# Nanobody design against a DUF4242 domain-containing protein

The target is a DUF4242 domain-containing protein from a Chloroflexota bacterium.

Target sequence: MPMFLDHHKIVPPPAMVEESRKAIKAGAKSPQGVKGVNGFYSSTESWCLTEAPNAKAVHDYHDAMGIKMGPGDVTEVKSIV

Starting nanobody, numbered sequentially along the chain: QVQLVESGGGLVQPGGSLRLSCAASGSIFSKSIMGWYRQAPGKQRELVAHILPTGRTYYADSVKGRFTISRDNAKNTVYLQMNSLKPEDTAVYYCNEIDAEYAPFSIFGGPNFGSWGQGTQVTVSS

The two are predicted to dock like this:
């Protein structure tokens, strides 16, 4: 299944990081079929790695949640490992 | 600490209507994404509808045209008007609250993401 890297200019609070770790291990999927694979964050920004059927599913998920995604904020990627 | 209390569930005949309410406390309600989820026995919890702080709504395909989500920020309450009910709508309905600022992380949230009520039973029986 294709993978996508999403960029956001917000940092998750510590409690949300812990809940995210549990959810990734559980393999939860959104109604659009988007599954969180991993997440990365710095002091100011974050990135979400997801699996989804296609880029449209990723965009539909963000639209449904009211998250604005600009050009280049969702990138199809391949993992080296 | 956010607290959510659902009400309005019950037993109804097919084709009937129910209105669910969820009263919220301990949050900045006007900045929250409010949602309704449901869980039938033996199934995973699924999104029914949610409403953004802007008032924009999203519905699962299975309920479009039959259910309407709305919010009253003055009363810190979200509603789900359920019309044309079917036996397939039988489930425990849960209210959910998410701080809209952190919406991007909801993809990782799983069953514990945000705040949840205790649920209200809706039974549609022929």
């Amino acid at each position: 299944m294709p993978m996508f890297l999403d960029h956001h200019k917000i940092v998750p609070p510590p409690a949300m990081v812990e809940e995210s770790r549990k959810a990734i291990k559980a393999g939860a999927k959104s109604p659009q079929g988007v599954k969180g694979v991993n997440g990365f964050y710095s002091s100011t920004e974050s990135w979400c790695l997801t699996e989804a059927p296609n880029a449209k599913a990723v965009h539909d998920y963000h639209d449904a949640m009211g998250i604005k995604m600009g050009p280049g904020d969702v990138t199809e990627v391949k993992s080296i490992v | 600490q956010v607290q959510l209390v659902e009400s309005g569930g019950g037993l109804v005949q097919p084709g009937g209507s129910l209105r669910l309410s969820c009263a919220a406390s301990g949050s900045i309600f006007s900045k929250s994404i409010m949602g309704w989820y449901r869980q039938a026995p033996g199934k995973q919890r699924e999104l029914v509808a949610h409403i953004l702080p802007t008032g924009r709504t999203y519905y699962a395909d299975s309920v479009k045209g039959r259910f309407t989500i709305s919010r009253d920020n003055a009363k810190n309450t979200v509603y789900l008007q359920m019309n044309s009910l079917k036996p397939e709508d039988t489930a425990v309905y849960y209210c959910n609250e998410i701080d809209a600022e952190y919406a991007p992380f909801s993809i990782f949230g799983g069953p514990n993401f945000g705040s949840w009520g205790q649920g209200t039973q809706v039974t549609v029986s022929s």

All structures here are predictions, and each mutation's effect is inferred from the modelled interface rather than measured.

## Round 1

What does Ile107Lys, in the binder's CDR3, do to the starting design?

It is predicted to strengthen binding greatly and becomes the baseline. Isoleucine lies against the target's Val34 and Tyr61. Lysine keeps the backbone hydrogen bond to Tyr61, runs along Cys48, Thr50 and Tyr61, forms a salt bridge with Asp6 and hydrogen-bonds to His8 and His62. Reaching these polar partners probably outweighs the lost hydrogen bond between binder Tyr58 and target Gln32.

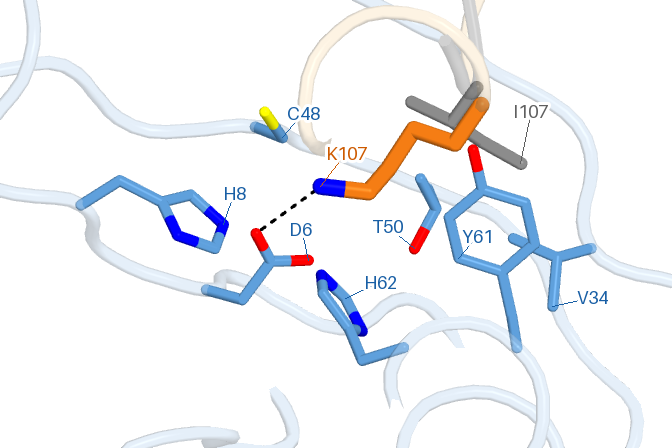
Ile107Lys, with the old side chain gray, the new one orange and target residues including Asp6, His8 and His62 blue. The close-ups each come from a single predicted structure, whose polar contacts are dashed; a bond that most other predictions lack is treated as absent in the text.

## Round 2

How does Ala103Lys/Pro104Val/Phe108Lys in CDR3 compare with the baseline?

It ranks far worse. In the baseline, Ala103 and Pro104 both touch the target's Ile67, while Phe108 covers Ser20, Ile24, Gly36, Asn38 and Cys48. Charges may suit these largely nonpolar contacts poorly, but the variant has no reliable pose and no single mutation can be blamed.

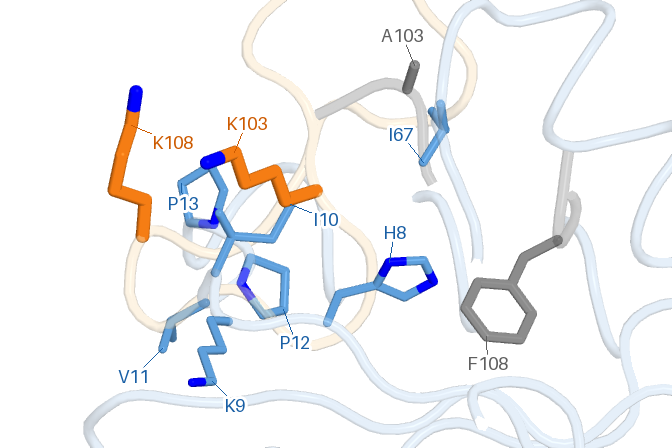
Phe108Lys and Ala103Lys laid onto the earlier pose, with target His8, Ile10 and Ile67.

## Round 3

What happens with Phe108Asn alone?

Predicted binding is much weaker, and the model cannot place the binder with confidence. Phenylalanine spans an uncharged patch between a target helix and the neighboring strands, which a short, polar amide probably covers poorly.

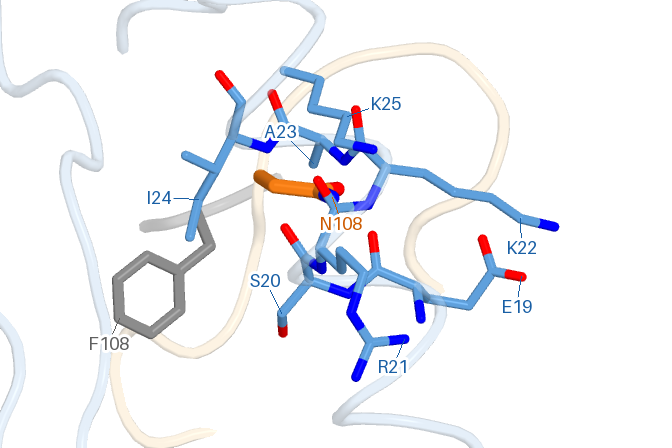
Phe108Asn laid onto the earlier pose, with target Ser20, Ala23 and Ile24.

## Round 4

How does Ile33Leu/Ile98Glu/Ser106Asp fare?

It is expected to reduce affinity sharply. The binder's Ile33 (CDR1) and Ile98 (CDR3) only graze target Met65, and Ser106 hydrogen-bonds to target Tyr61. Two new negative charges may be costly beside these residues, though without a dependable pose the cause stays open.

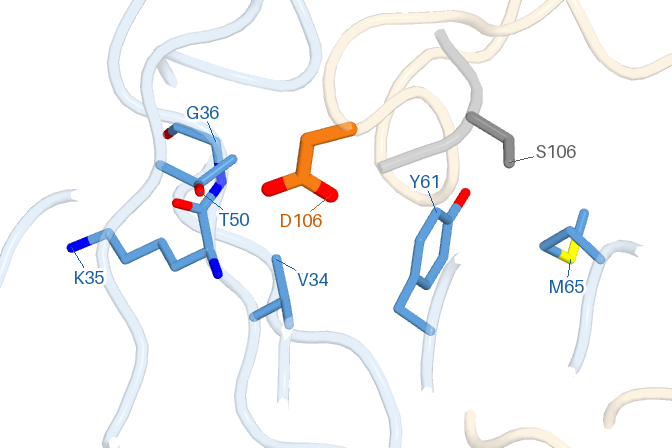
Ser106Asp laid onto the earlier pose, with target Val34, Tyr61 and Met65.

## Round 5

What follows from removing a CDR3 side chain with Ser106Gly?

The design ranks better and is carried forward. Like serine, glycine hydrogen-bonds to target Tyr61, doing so through its backbone. Binder Ile33 now rests against target Met65, and Lys107 against target Val34, suggesting that glycine lets the loop settle closer.

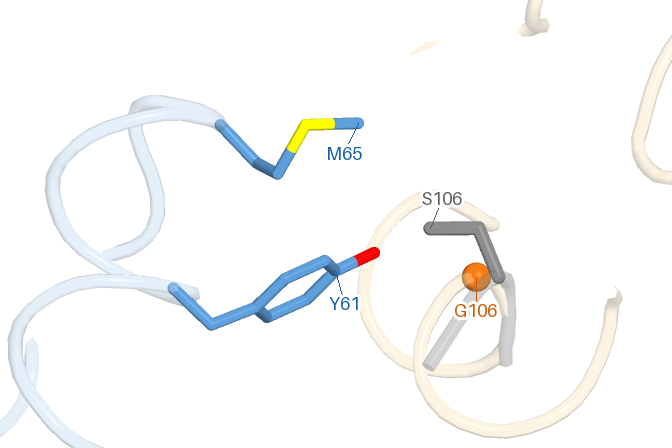
Ser106Gly with target Tyr61 and Met65.

## Round 6

What is the effect of Leu52Phe in CDR2?

It is predicted to weaken binding substantially. Leucine touches target Met65, and the ring extends this to Tyr61 and Ala64, while binder Asn112 gains contact with target Glu19. However, the salt bridge from binder Arg56 to target Asp63 disappears. The added bulk may disturb how CDR2 sits on this helix.

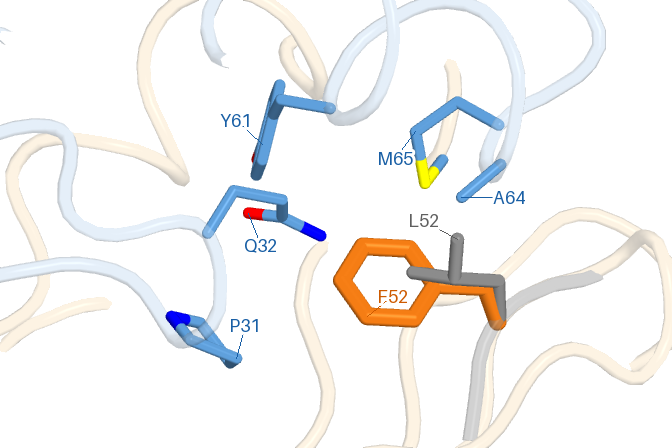
Leu52Phe, with the old binder laid onto the new pose near target Tyr61, Ala64 and Met65.

## Round 7

How does a different ring, Phe108His, perform?

Predicted binding is far weaker, with no trustworthy pose. Histidine is smaller and more polar than phenylalanine, so aromatic character alone seems insufficient for the patch around the target's Ile24 and Cys48.

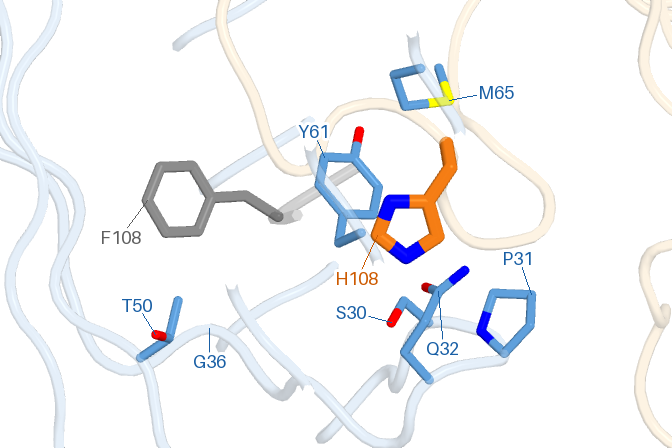
Phe108His laid onto the earlier pose, with target Gly36, Thr50 and Tyr61.

## Round 8

What does Gly106Asn do to the baseline?

This mutation is expected to reduce affinity. Asparagine touches target Met65 but gives up the backbone hydrogen bond to Tyr61. The binder also loses the Ile33 and Lys107 contacts that arrived with glycine, although Phe113 gains target Glu19. Position 106 appears to work best without a side chain.

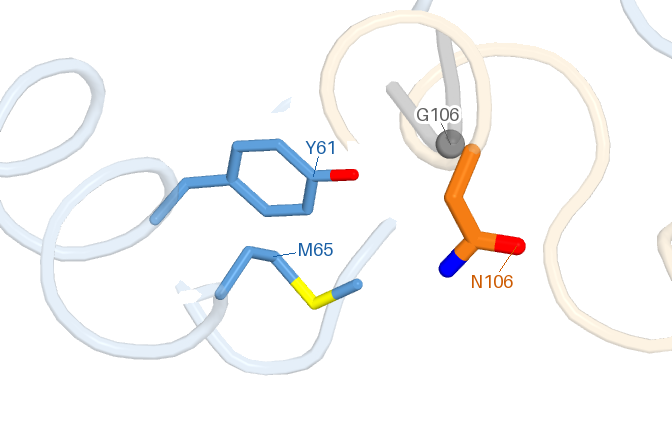
Gly106Asn with target Tyr61 and Met65.

## Round 9

How does Pro104Thr in CDR3 change the prediction?

It is expected to enhance affinity, and the variant becomes the baseline. Proline makes only packing contacts, with the target's His8 and Ile67. Threonine stays against His8 and hydrogen-bonds to both His8 and His62. Satisfying the histidines plausibly repays the lost contacts with target Ile67 and Val11.

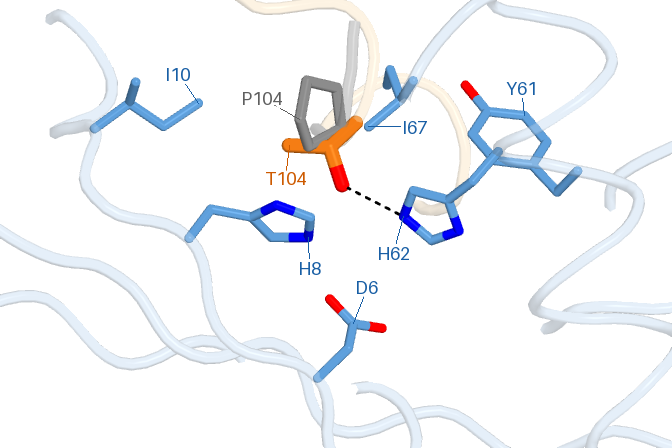
Pro104Thr with target His8, His62 and Ile67.

## Round 10

Where does Phe108Leu rank?

It ranks far worse. Leucine keeps target Cys48 and meets Val17 and Gly39, but leaves Ser20, Ile24, Gly36 and Asn38. The pose shifts, breaking Lys107's backbone hydrogen bond to target Tyr61 and Tyr58's contact with target Ala64. In this baseline, the larger ring seems to help hold the binder in position.

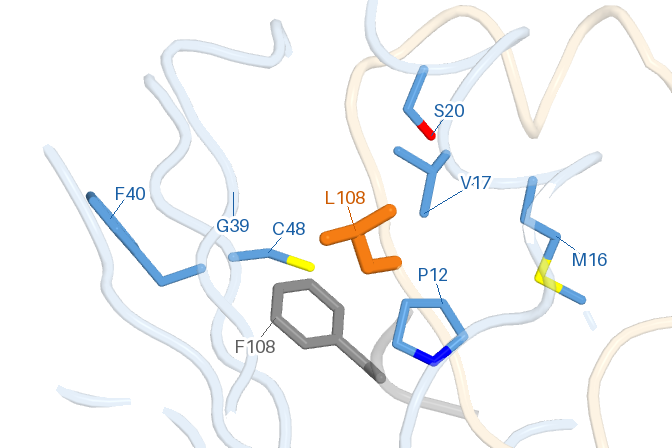
Phe108Leu, with the old binder laid onto the new pose near target Val17, Gly39 and Cys48.

## Round 11

What comes of enlarging a CDR3 aromatic with Tyr102Trp?

Predicted binding is much weaker. Tryptophan retains tyrosine's contacts with the target's Pro13 and Met16 and adds Ile10, while binder His50 stops resting against target Ala64. These modest changes do not explain so large a drop.

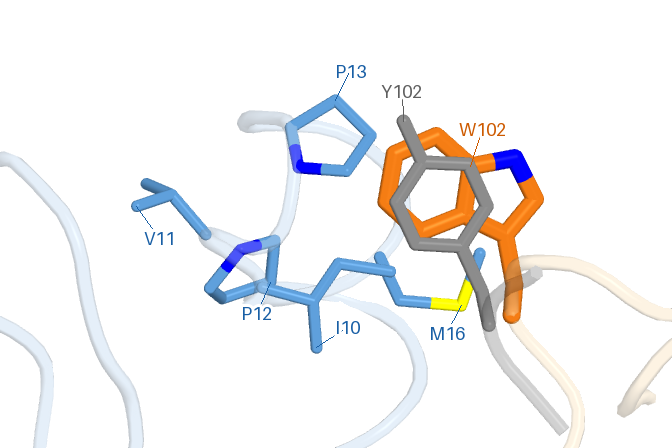
Tyr102Trp with target Ile10, Pro13 and Met16.

## Round 12

What happens when CDR3 gains a side chain through Gly109Val?

The mutation is predicted to weaken binding. Glycine only brushes the target's Ala23 and Ala28, whereas valine leans on Glu19, and neighboring binder residues gain contacts with target Ile10 and Val11. The added contacts leave the loss unexplained.

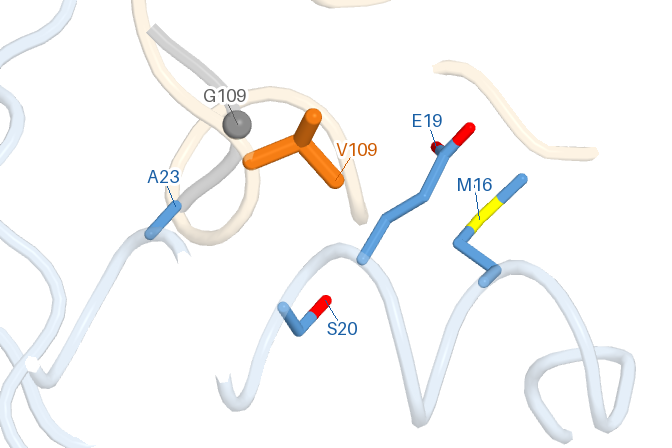
Gly109Val with target Met16, Glu19 and Ala23.

## Round 13

And what about Gly110Val, one position along?

Affinity is expected to fall steeply, and no confident placement emerges. Gly110 makes only glancing contact with the target's Ala28 and Lys29, so its value may lie in allowing a turn that branched valine cannot easily adopt.

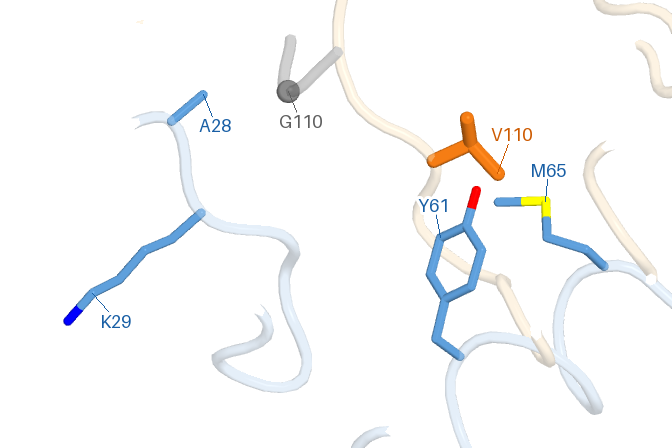
Gly110Val laid onto the earlier pose, with target Ala28 and Lys29.

## Round 14

How does the long side chain of Phe108Arg fare?

The variant ranks far worse and lacks a reliable pose. Arginine brings a charge to the uncharged patch around target Ile24 and Cys48. Together with asparagine and histidine, it suggests that this site disfavors polar groups.

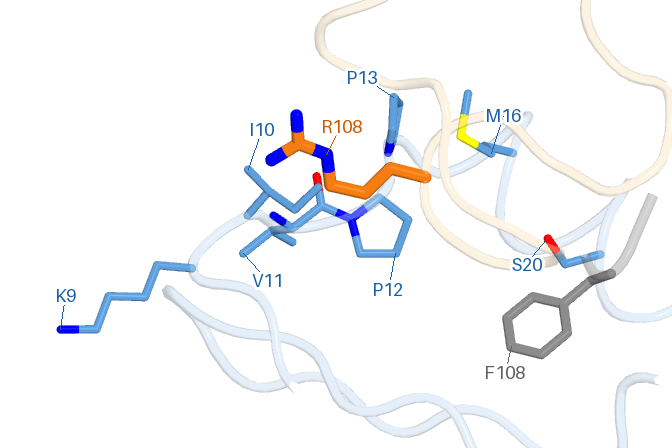
Phe108Arg laid onto the earlier pose, with target Pro12, Met16 and Ser20.

## Round 15

What does Phe105Leu in CDR3 do?

Predicted binding is weaker. Phenylalanine reaches the target's Ile10, Pro12, Met16, Ser46 and Cys48, while leucine keeps only Pro12 and Met16. Binder Tyr102 picks up Ile10, but the smaller side chain probably leaves this pocket underfilled.

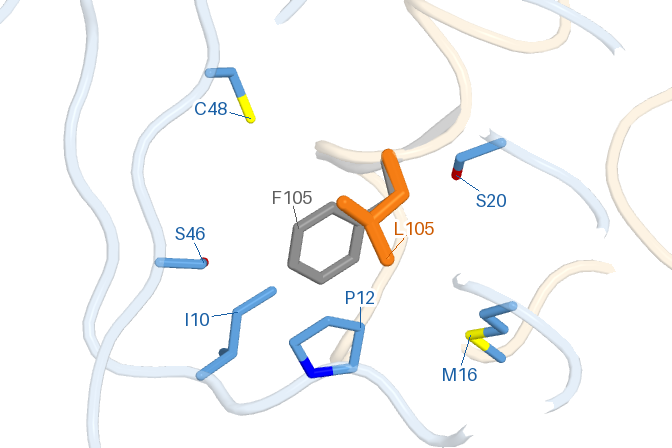
Phe105Leu with target Ile10, Pro12, Met16, Ser46 and Cys48.

## Round 16

How does Leu52Met/Tyr102Val/Ala103Leu compare?

It is predicted to weaken binding greatly, leaving the pose uncertain. In the baseline, Leu52 and Ala103 touch target Met65, and Tyr102 covers target Pro13 and Met16. Crowding at Met65 or loss of the ring could each matter, but their effects cannot be separated.

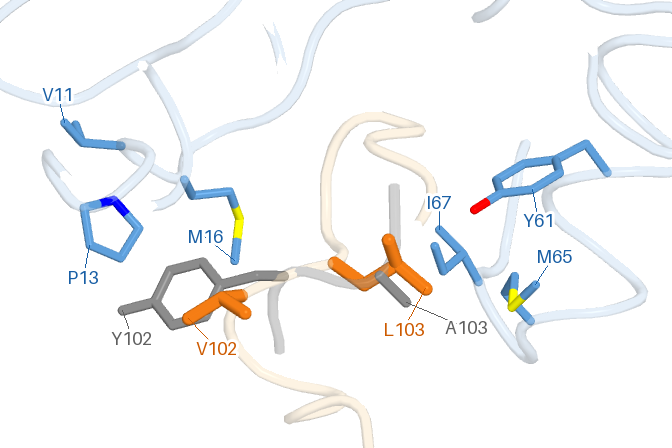
Tyr102Val and Ala103Leu laid onto the earlier pose, with target Pro13, Met16 and Met65.

## Round 17

What results from Tyr58Val/Phe108Leu/Gly109Val, spanning CDR2 and CDR3?

The combination is expected to enhance affinity and is kept. Val58 retains target Ala64 but loses tyrosine's contact and backbone hydrogen bond with Asp63. Leu108 holds only Cys48, while Val109 lies against Met16 and Glu19. Elsewhere, binder Tyr37, Ile98 and Glu101 gain target Pro31, Met65 and Ile10, respectively.

Phe108Leu and Gly109Val each rank worse alone, so their effects depend on context. Valine's contact with the helix may compensate for the smaller leucine, but Tyr58Val is never tested alone, and the credit belongs to the set.

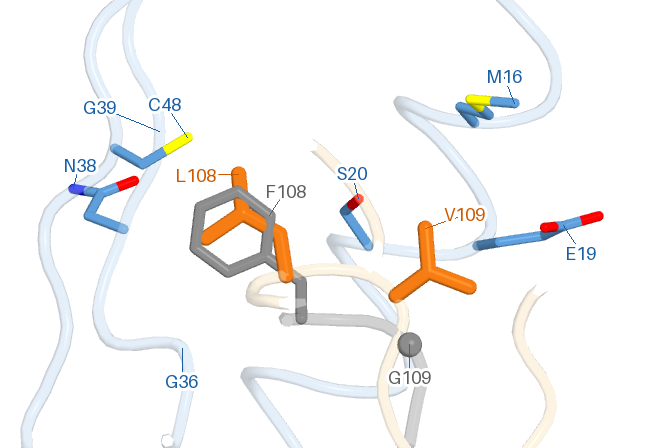
Phe108Leu and Gly109Val with target Met16, Glu19 and Cys48.

## What the predictions favor

The best design carries Tyr58Val/Pro104Thr/Ser106Gly/Ile107Lys/Phe108Leu/Gly109Val. It has a confidently modelled interface and ranks far better than the start.

Final sequence: QVQLVESGGGLVQPGGSLRLSCAASGSIFSKSIMGWYRQAPGKQRELVAHILPTGRTVYADSVKGRFTISRDNAKNTVYLQMNSLKPEDTAVYYCNEIDAEYATFGKLVGPNFGSWGQGTQVTVSS

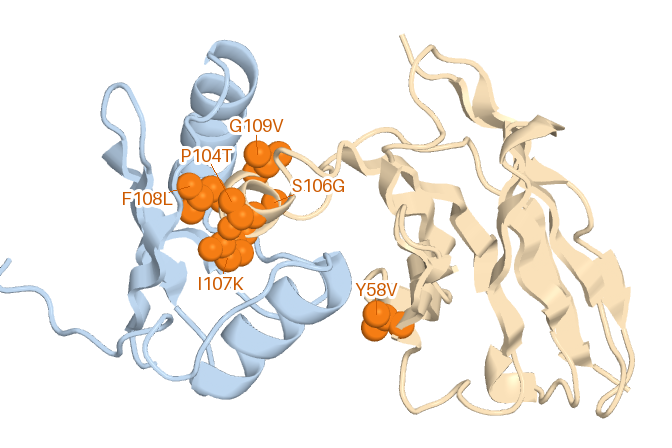
The final complex, with the target pale blue, the binder pale orange and side chains that differ from the start as orange spheres.

CDR3 carries most of the interface. The predictions favor polar partners for the target's Asp6, His8 and His62: a long, positive lysine at binder position 107 and a small, hydrogen-bonding threonine at 104. Glycine suits 106, where the backbone meets target Tyr61.

Around the target's Pro12, Pro13 and Met16, they favor the binder's Phe105 and Tyr102. Position 108 needs a hydrophobic side chain against target Cys48, either phenylalanine or, alongside Val58 and Val109, leucine. In CDR2, Leu52 rests against target Met65 while Arg56 pairs with target Asp63.

The predictions argue against polar or charged residues at binder position 108, larger rings at 52 and 102, a smaller side chain at 105, and asparagine at 106 or valine at 110. Extra contacts alone are a poor guide, and a mutation's predicted effect can depend on those that accompany it.